# A minibinder for a Paracoccaceae autoinducer binding domain

This site posed a mixed chemical problem. A binder had to satisfy the backbone hydrogen-bonding groups of a strand, cover aromatic and aliphatic side chains, and accommodate the polar and charged residues of nearby helices and loops. The target was an autoinducer binding domain-containing protein from Paracoccaceae, possibly a single domain of it.

Target sequence: MKNKATIAELIGLLHQESPAGFAIALHIRFSAPTFLFQSYPVAWSEEYTNKGLLMKDPTVAWGLTQTGAVRWSDLAEKDTAGVFEGARAHGLNYGVTIAISSGGLRSVASFVRSDREFTDEEIAAIRPLLAELHALTEGTDALSDEDREALTEMSIRMTHS

Starting 63-residue minibinder: LRLVKPWLTVYFPDGSIVTSKLYKDEDSDDEDDYYLVVTEYDKNGNIIATPTYDAKTGELISQ

Folding the sequences together gives this model.
């Protein structure tokens, strides 16, 4: 079946584009996504939760009201709680946040690298992958057994490379 | 086993969670002995499965 990419294929490609990690919140209903795919360091995820940073995170505020892409450096003046400083302590130095509002509920994702800002070309490569993932997951609130198995197989395959 | 990195966490709308984490066997003579541990949690936070795979071969080692 030479077809559109699967959820697992898209997650794998986005993983490759985000060397320090990502958080992909799909089809957000108020403050709760239908799916959240995350690959951040565990210590940062725990700190983020323990300090209640969701409501203070400038990328969340931006993603719930805007569309397109914004670099975290362009949100620095909105970061009164030091969310980006906390992220940098865990190697999450340069991020881009992308928001999509087509087809109903919004999806918001952040992609991170430690070494430098994302280029415009890199952002342009990420956006269609996120848009396809958004479209593939629209209107569902569960992954099929096939999709779950494919995510496991992708995870195994990616650790071989 | 030493945690090398988290690979992926998926949070589902029913409250269930699946994590995938890459580990290294520090006691192995094989310098490429890595394991992918997949942990499935139900909506109450209970672990319901922990399939573990040899990351080099893809072979299921335990559940």

All structures and binding outcomes here were predicted by computer, not measured.

At the start, the binder's first strand paired with the target's, Thr9 to target Gln38 and Tyr11 to target Leu36. Binder Leu22, Leu36 and Tyr53 lay against the target's C-terminal helix and tail. Each step made one swap in the running best and was compared with it.

## 1. Arginine in place of Phe12

With arginine in place of Phe12, the binder was predicted to bind the target worse. The phenyl ring had rested against target Phe35, Leu143 and Arg148, whereas the variant could not be placed reliably. A positive charge beside Arg148 may have been unfavorable. Phe12 stayed.

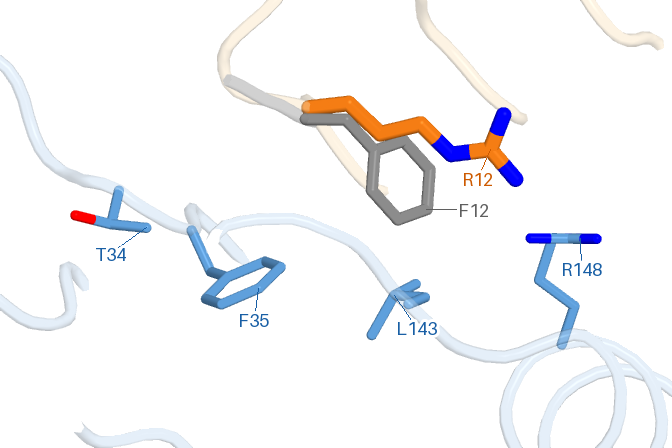
Arginine in place of Phe12 near target Phe35, Leu143 and Arg148, with the old side chain gray, the new one orange and target residues blue. Here and below, any dashes link polar atoms that lie close in one sampled model; only those that persist from model to model count as bonds in the text.

## 2. Tyrosine in place of Leu22

The predicted outcome of tyrosine in place of Leu22 was a gain in binding. This second-strand residue kept its contact with target Thr159 and added a hydrogen bond to the backbone of target Ser155, which leucine's side chain could not make and which plausibly helped. Elsewhere, binder Trp7 gained target Phe22 and Ser39, the backbone of binder Ala55 bonded to target Thr159, and binder Leu8 lost target Ile11. Tyr22 was carried forward.

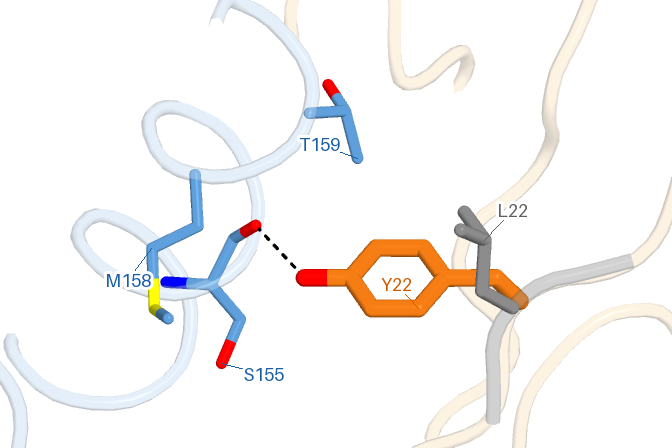
Tyrosine in place of Leu22, with target Ser155, Met158 and Thr159.

## 3. Glutamine in place of Pro6

Modelled binding improved with glutamine in place of Pro6. Both residues lay against target Val42, so the contacts did not explain the gain. Glutamine restores a backbone NH and may have suited the first strand better than proline's constrained ring. Gln6 joined the running best.

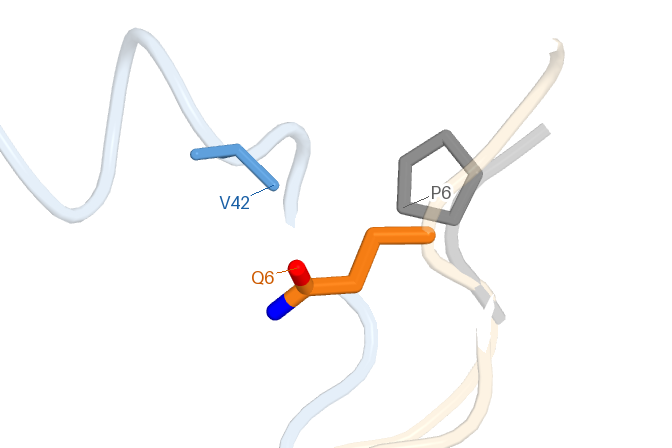
Glutamine in place of Pro6, beside target Val42.

## 4. Tyrosine in place of Leu8

The binder with tyrosine in place of Leu8 was expected to bind far less avidly than the running best. Leucine had projected from the first strand onto target Phe22, and the variant had no dependable docked arrangement. A larger ring with a polar tip perhaps fitted this hydrophobic spot poorly. Leu8 remained.

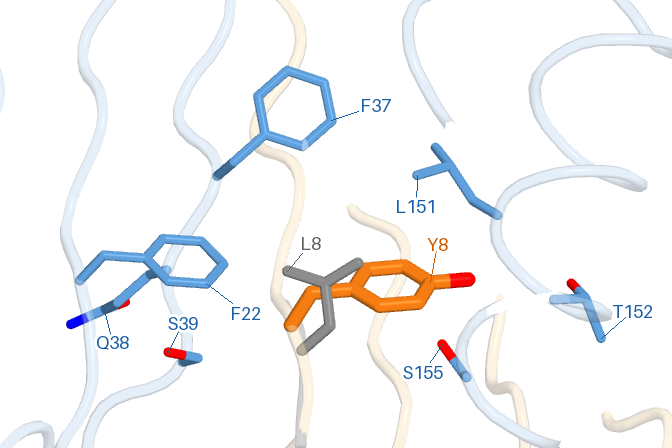
Tyrosine in place of Leu8, with target Phe22, Phe37, Leu151 and Ser155.

## 5. Arginine in place of Lys5

Predicted affinity with arginine in place of Lys5 showed no real departure from the running best. Lysine, early in the first strand, had no persistent target contact, and arginine only grazed target His15. One long, positive side chain apparently served as well as the other, and Lys5 was kept.

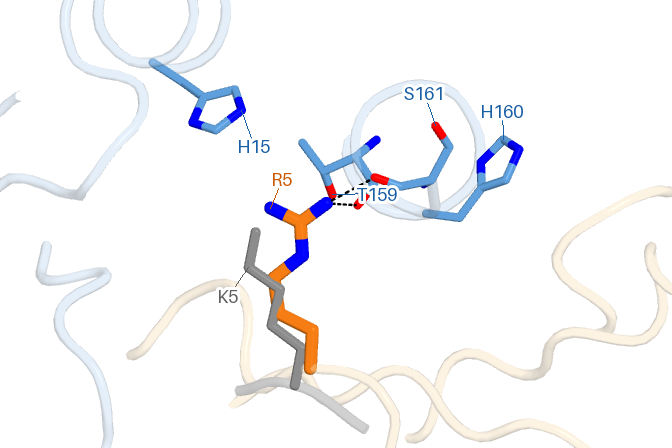
Arginine in place of Lys5, with target His15, Thr159, His160 and Ser161.

## 6. Isoleucine in place of Leu8

Isoleucine in place of Leu8 made the modelled binder bind far worse. Leucine's contact with target Phe22 gave way to an uncertain placement of the whole binder. The two residues are isomers, but isoleucine branches nearer the backbone, suggesting that shape mattered beyond hydrophobicity. The swap was dropped.

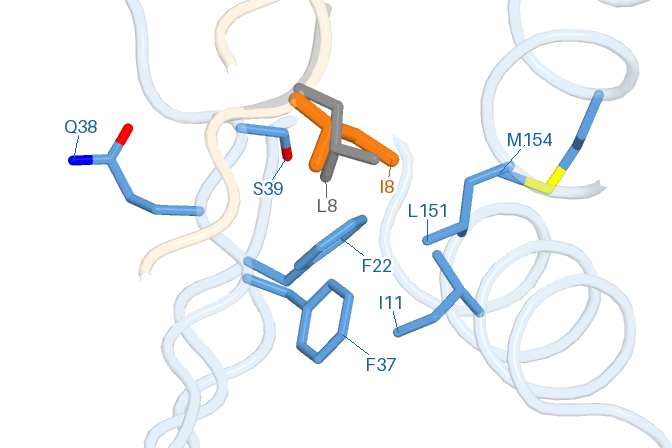
Isoleucine in place of Leu8, with target Ile11, Phe22, Phe37 and Leu151.

## 7. Isoleucine in place of Leu36

The computed outcome of isoleucine in place of binder Leu36 was a large loss of binding. From the third strand, leucine had leaned on Ser155 and Ile156 of the target helix; the variant yielded no trustworthy complex. Moving the branch may have spoiled the fit against that helix. Leucine stayed.

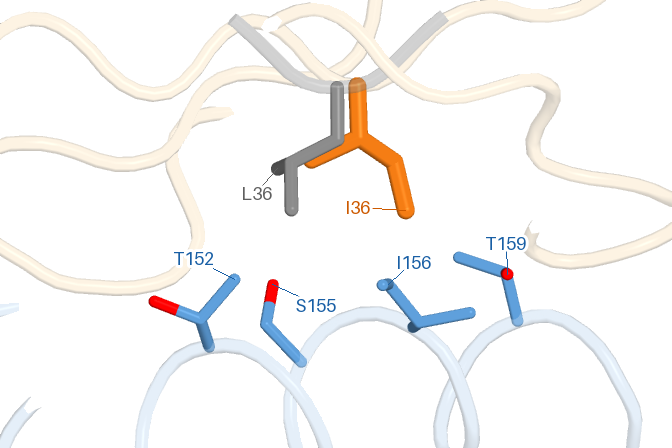
Isoleucine in place of binder Leu36, with target Thr152, Ser155, Ile156 and Thr159.

## 8. Valine in place of Leu8

Predicted binding deteriorated sharply with valine in place of Leu8. Where leucine had reached target Phe22, valine left the binding arrangement unresolved. It is shorter than leucine and branches like isoleucine, so it probably could not fill the same space. The running best stood.

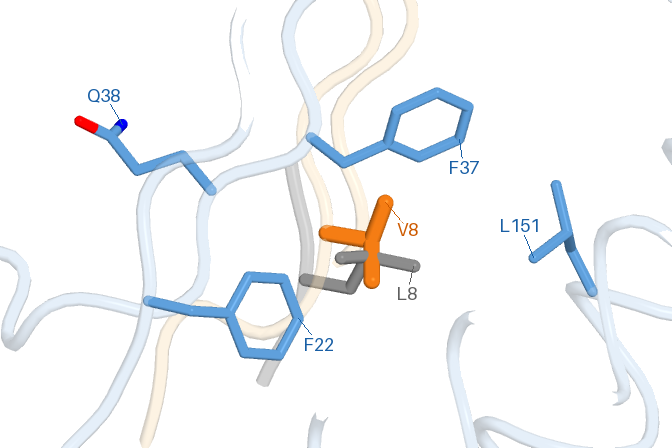
Valine in place of Leu8, with target Phe22, Phe37, Gln38 and Leu151.

## 9. Tyrosine in place of Trp7

The binder with tyrosine in place of Trp7 was predicted to bind much less avidly than the running best. Tryptophan, on the first strand, had spanned target Ile11, His15, Phe22, Ser39, Met154, Ser155 and Met158, and hydrogen-bonded to Ser155. Tyrosine retained His15, Ser155 and Met158 and added Thr159, but lost the rest, including the hydrogen bond. Binder Pro13 also lost target Phe35. The smaller ring seemed unable to replace the broad indole, and Trp7 was retained.

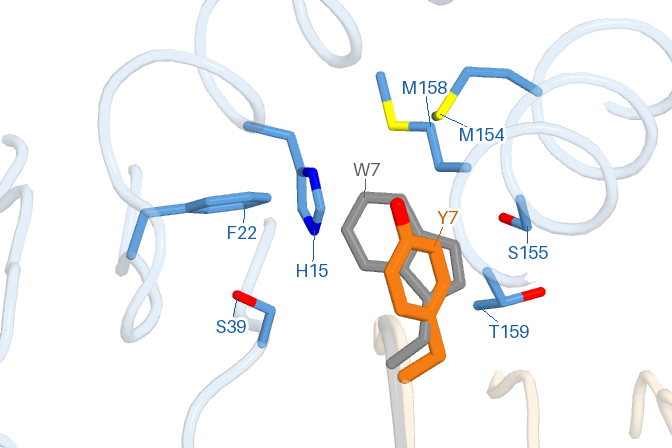
Tyrosine in place of Trp7, with target His15, Phe22, Met154, Ser155 and Met158.

## 10. Glutamine in place of Lys5

Computed affinity with glutamine in place of Lys5 declined from the running best. Neither residue held a lasting target contact, leaving the loss unexplained by direct interactions. Since arginine had been tolerated, positive charge or length may have mattered. Lys5 stayed.

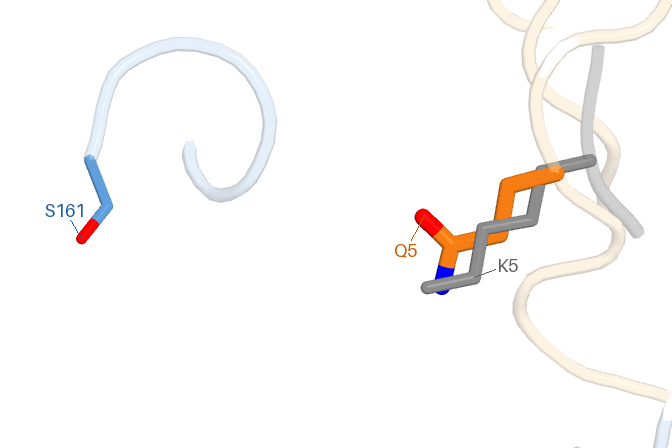
Glutamine in place of Lys5, with target Ser161.

## 11. Glycine in place of Val38

With glycine in place of Val38, the binder was expected to bind far worse. This third-strand valine had only brushed target Thr152, yet the variant could not be docked with confidence. Glycine removes the side chain and favors strands poorly, so the damage may have been to the binder's own sheet. Val38 remained.

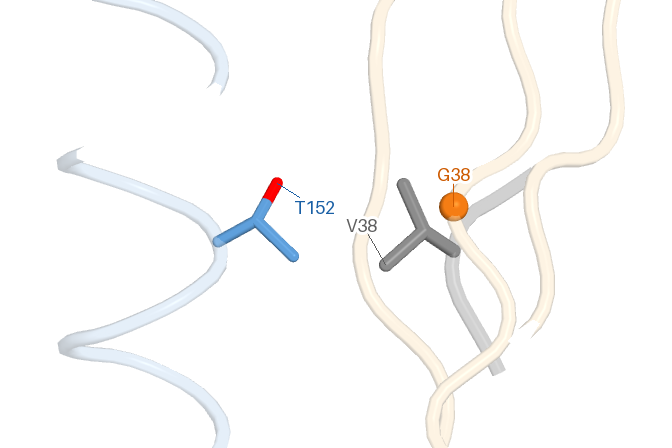
Glycine in place of Val38, near target Thr152.

## 12. Serine in place of Thr9

The modelled outcome of serine in place of Thr9 was no real change in binding. Both residues made the same backbone-to-backbone hydrogen bond with target Gln38, which evidently did not need threonine's methyl group. Thr9 was kept.

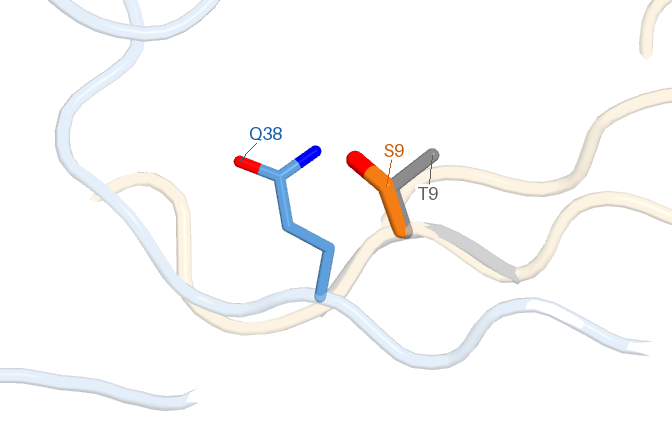
Serine in place of Thr9, beside target Gln38.

## 13. Alanine in place of Leu8

Computed binding deteriorated greatly with alanine in place of Leu8. No reliable complex emerged, and a methyl group was unlikely to reproduce leucine's contact with target Phe22. Larger, smaller and differently branched residues had all fared badly, pointing to a closely fitted position. Leu8 stayed.

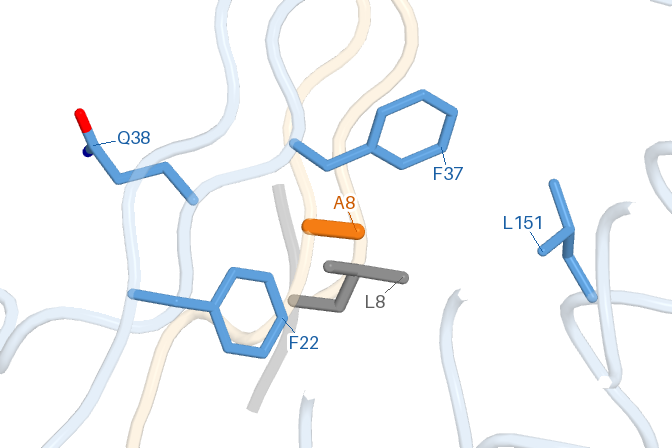
Alanine in place of Leu8, with target Phe22, Phe37, Gln38 and Leu151.

## 14. Glutamate in place of Phe12

The binder with glutamate in place of Phe12 was expected to bind about as avidly as the running best. Glutamate kept contact with target Phe35 and Leu143, hydrogen-bonded to the Leu143 backbone, and formed a salt bridge with target Arg148. Binder Trp7 lost target Ile11. The polar bonds may have offset the missing ring, and the contrast with arginine suggested that the sign of the charge mattered. Phe12 remained.

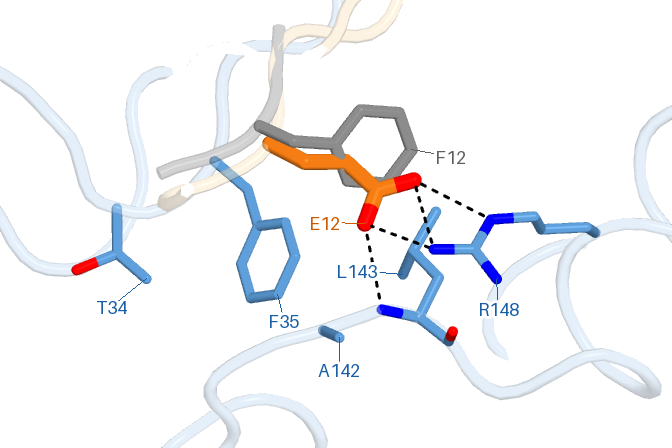
Glutamate in place of Phe12, with target Phe35, Leu143 and Arg148.

## 15. Leucine in place of Val18

Modelled affinity with leucine in place of Val18 was level with the running best. Either second-strand side chain only skimmed target Arg148, so the extra carbon apparently found little to cover. Binder Trp7 again lost target Ile11. The swap was not kept.

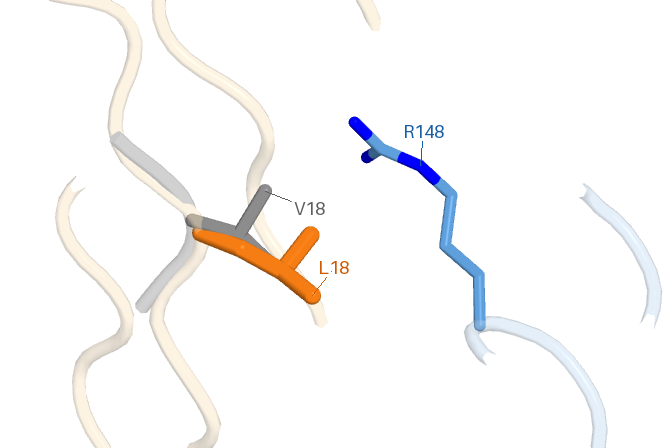
Leucine in place of Val18, near target Arg148.

## 16. Tyrosine in place of Val10

Tyrosine in place of Val10 made predicted binding far worse. It preserved valine's contact with target Phe37 and reached target Leu151. However, binder Trp7 lost target Ile11, binder Pro13 lost target Phe35, and binder Tyr22 no longer rested against target Ser155. A bulky ring in the middle of the paired strand may have displaced these other contacts. Val10 stayed.

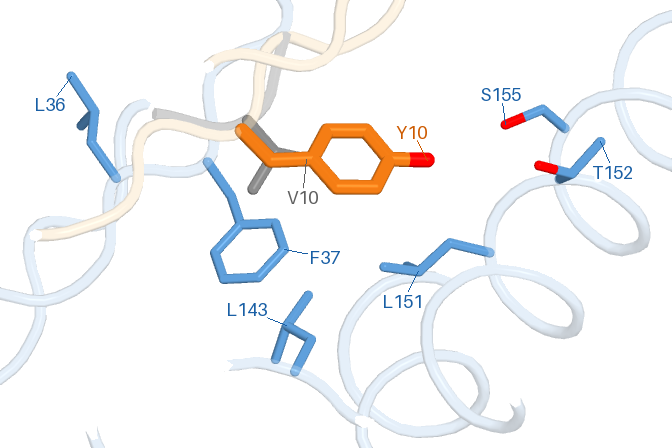
Tyrosine in place of Val10, with target Phe37, Leu143, Leu151 and Ser155.

## 17. Lysine in place of Pro13

The expected outcome of lysine in place of Pro13 was a gain in binding. In the loop after the first strand, proline had touched target Thr34, Phe35 and Asp141. Lysine kept only Thr34 of these, but added a backbone-to-backbone hydrogen bond with it. Extending the strand pairing, perhaps through the NH that proline lacks, seemed to outweigh a like charge near target Arg29 and binder Trp7's lost packing against target Ile11 and Ser155. Lys13 was carried forward.

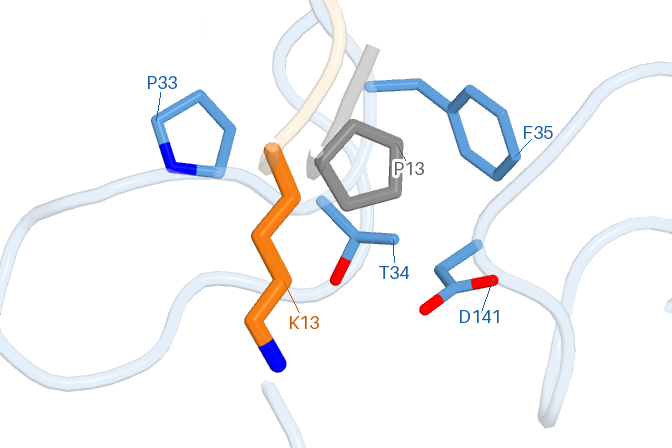
Lysine in place of Pro13, with target Pro33, Thr34, Phe35 and Asp141.

## 18. Isoleucine in place of Ala55

Predicted binding improved with isoleucine in place of Ala55. This loop residue traded contact with target Thr159 and a backbone hydrogen bond to target His160 for hydrophobic contact with target Ile156. Binder Lys5 gained a hydrogen bond to His160, binder Trp7 gained His160 and regained target Ile11, and binder Tyr22 lost Thr159. Better cover of Ile156, rearranged contacts at the target's tail, or both could have explained the gain. Ile55 was kept.

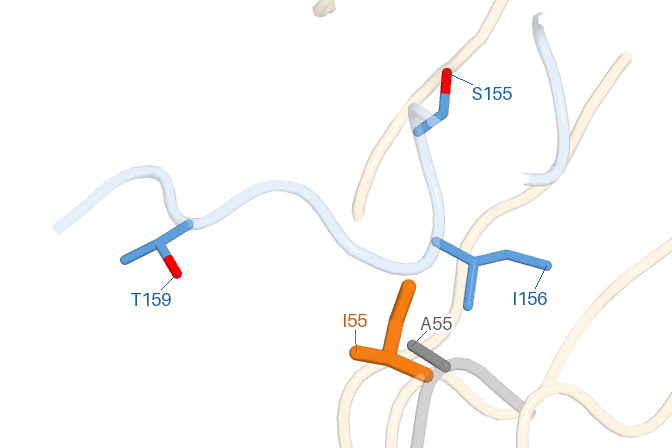
Isoleucine in place of Ala55, with target Ser155, Ile156 and Thr159.

## The resulting design

The best design overall combined Gln6, Lys13, Tyr22 and Ile55. It had a confidently modelled interface and was predicted to bind far better than the start.

Final sequence: LRLVKQWLTVYFKDGSIVTSKYYKDEDSDDEDDYYLVVTEYDKNGNIIATPTYDIKTGELISQ

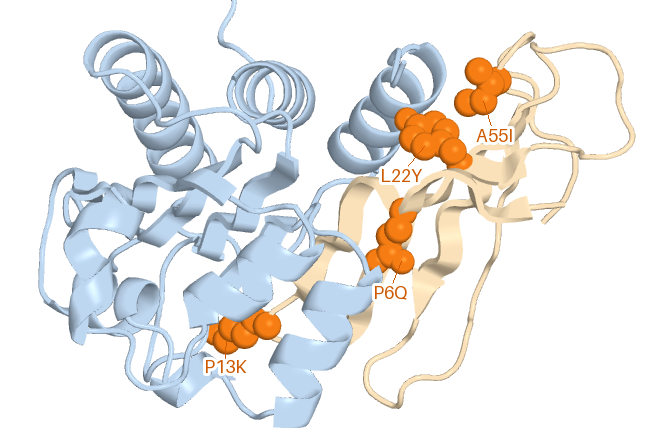
The whole final complex, with the target pale blue, the binder pale orange and the side chains that differ from the start as orange spheres.

## What this target wanted from a binder

The predictions favored a binder strand paired with target Gln38, Leu36 and Thr34 through the backbones of binder residues 9, 11 and 13. Along it, they favored tryptophan at 7 for the broad patch around target His15, Phe22 and Met154, leucine at 8 against target Phe22, and compact valine at 10 against target Phe37. Position 12 accepted phenylalanine or glutamate beside target Arg148. Glutamine at 6 and lysine at 13 each outperformed proline, while position 5 did best with lysine or arginine.

Against the target's C-terminal helix, the predictions favored binder Tyr22 for hydrogen bonding to the Ser155 backbone, binder Leu36 against Ser155, and binder Ile55 alongside the untested Tyr53 over Ile156. Conservative swaps at binder positions 9 and 18 made little difference.

The changes to avoid, by these predictions, were a smaller ring at 7, any of the tested replacements at 8, a bulky ring at 10, arginine at 12, glutamine at 5, isoleucine at 36 and glycine at 38.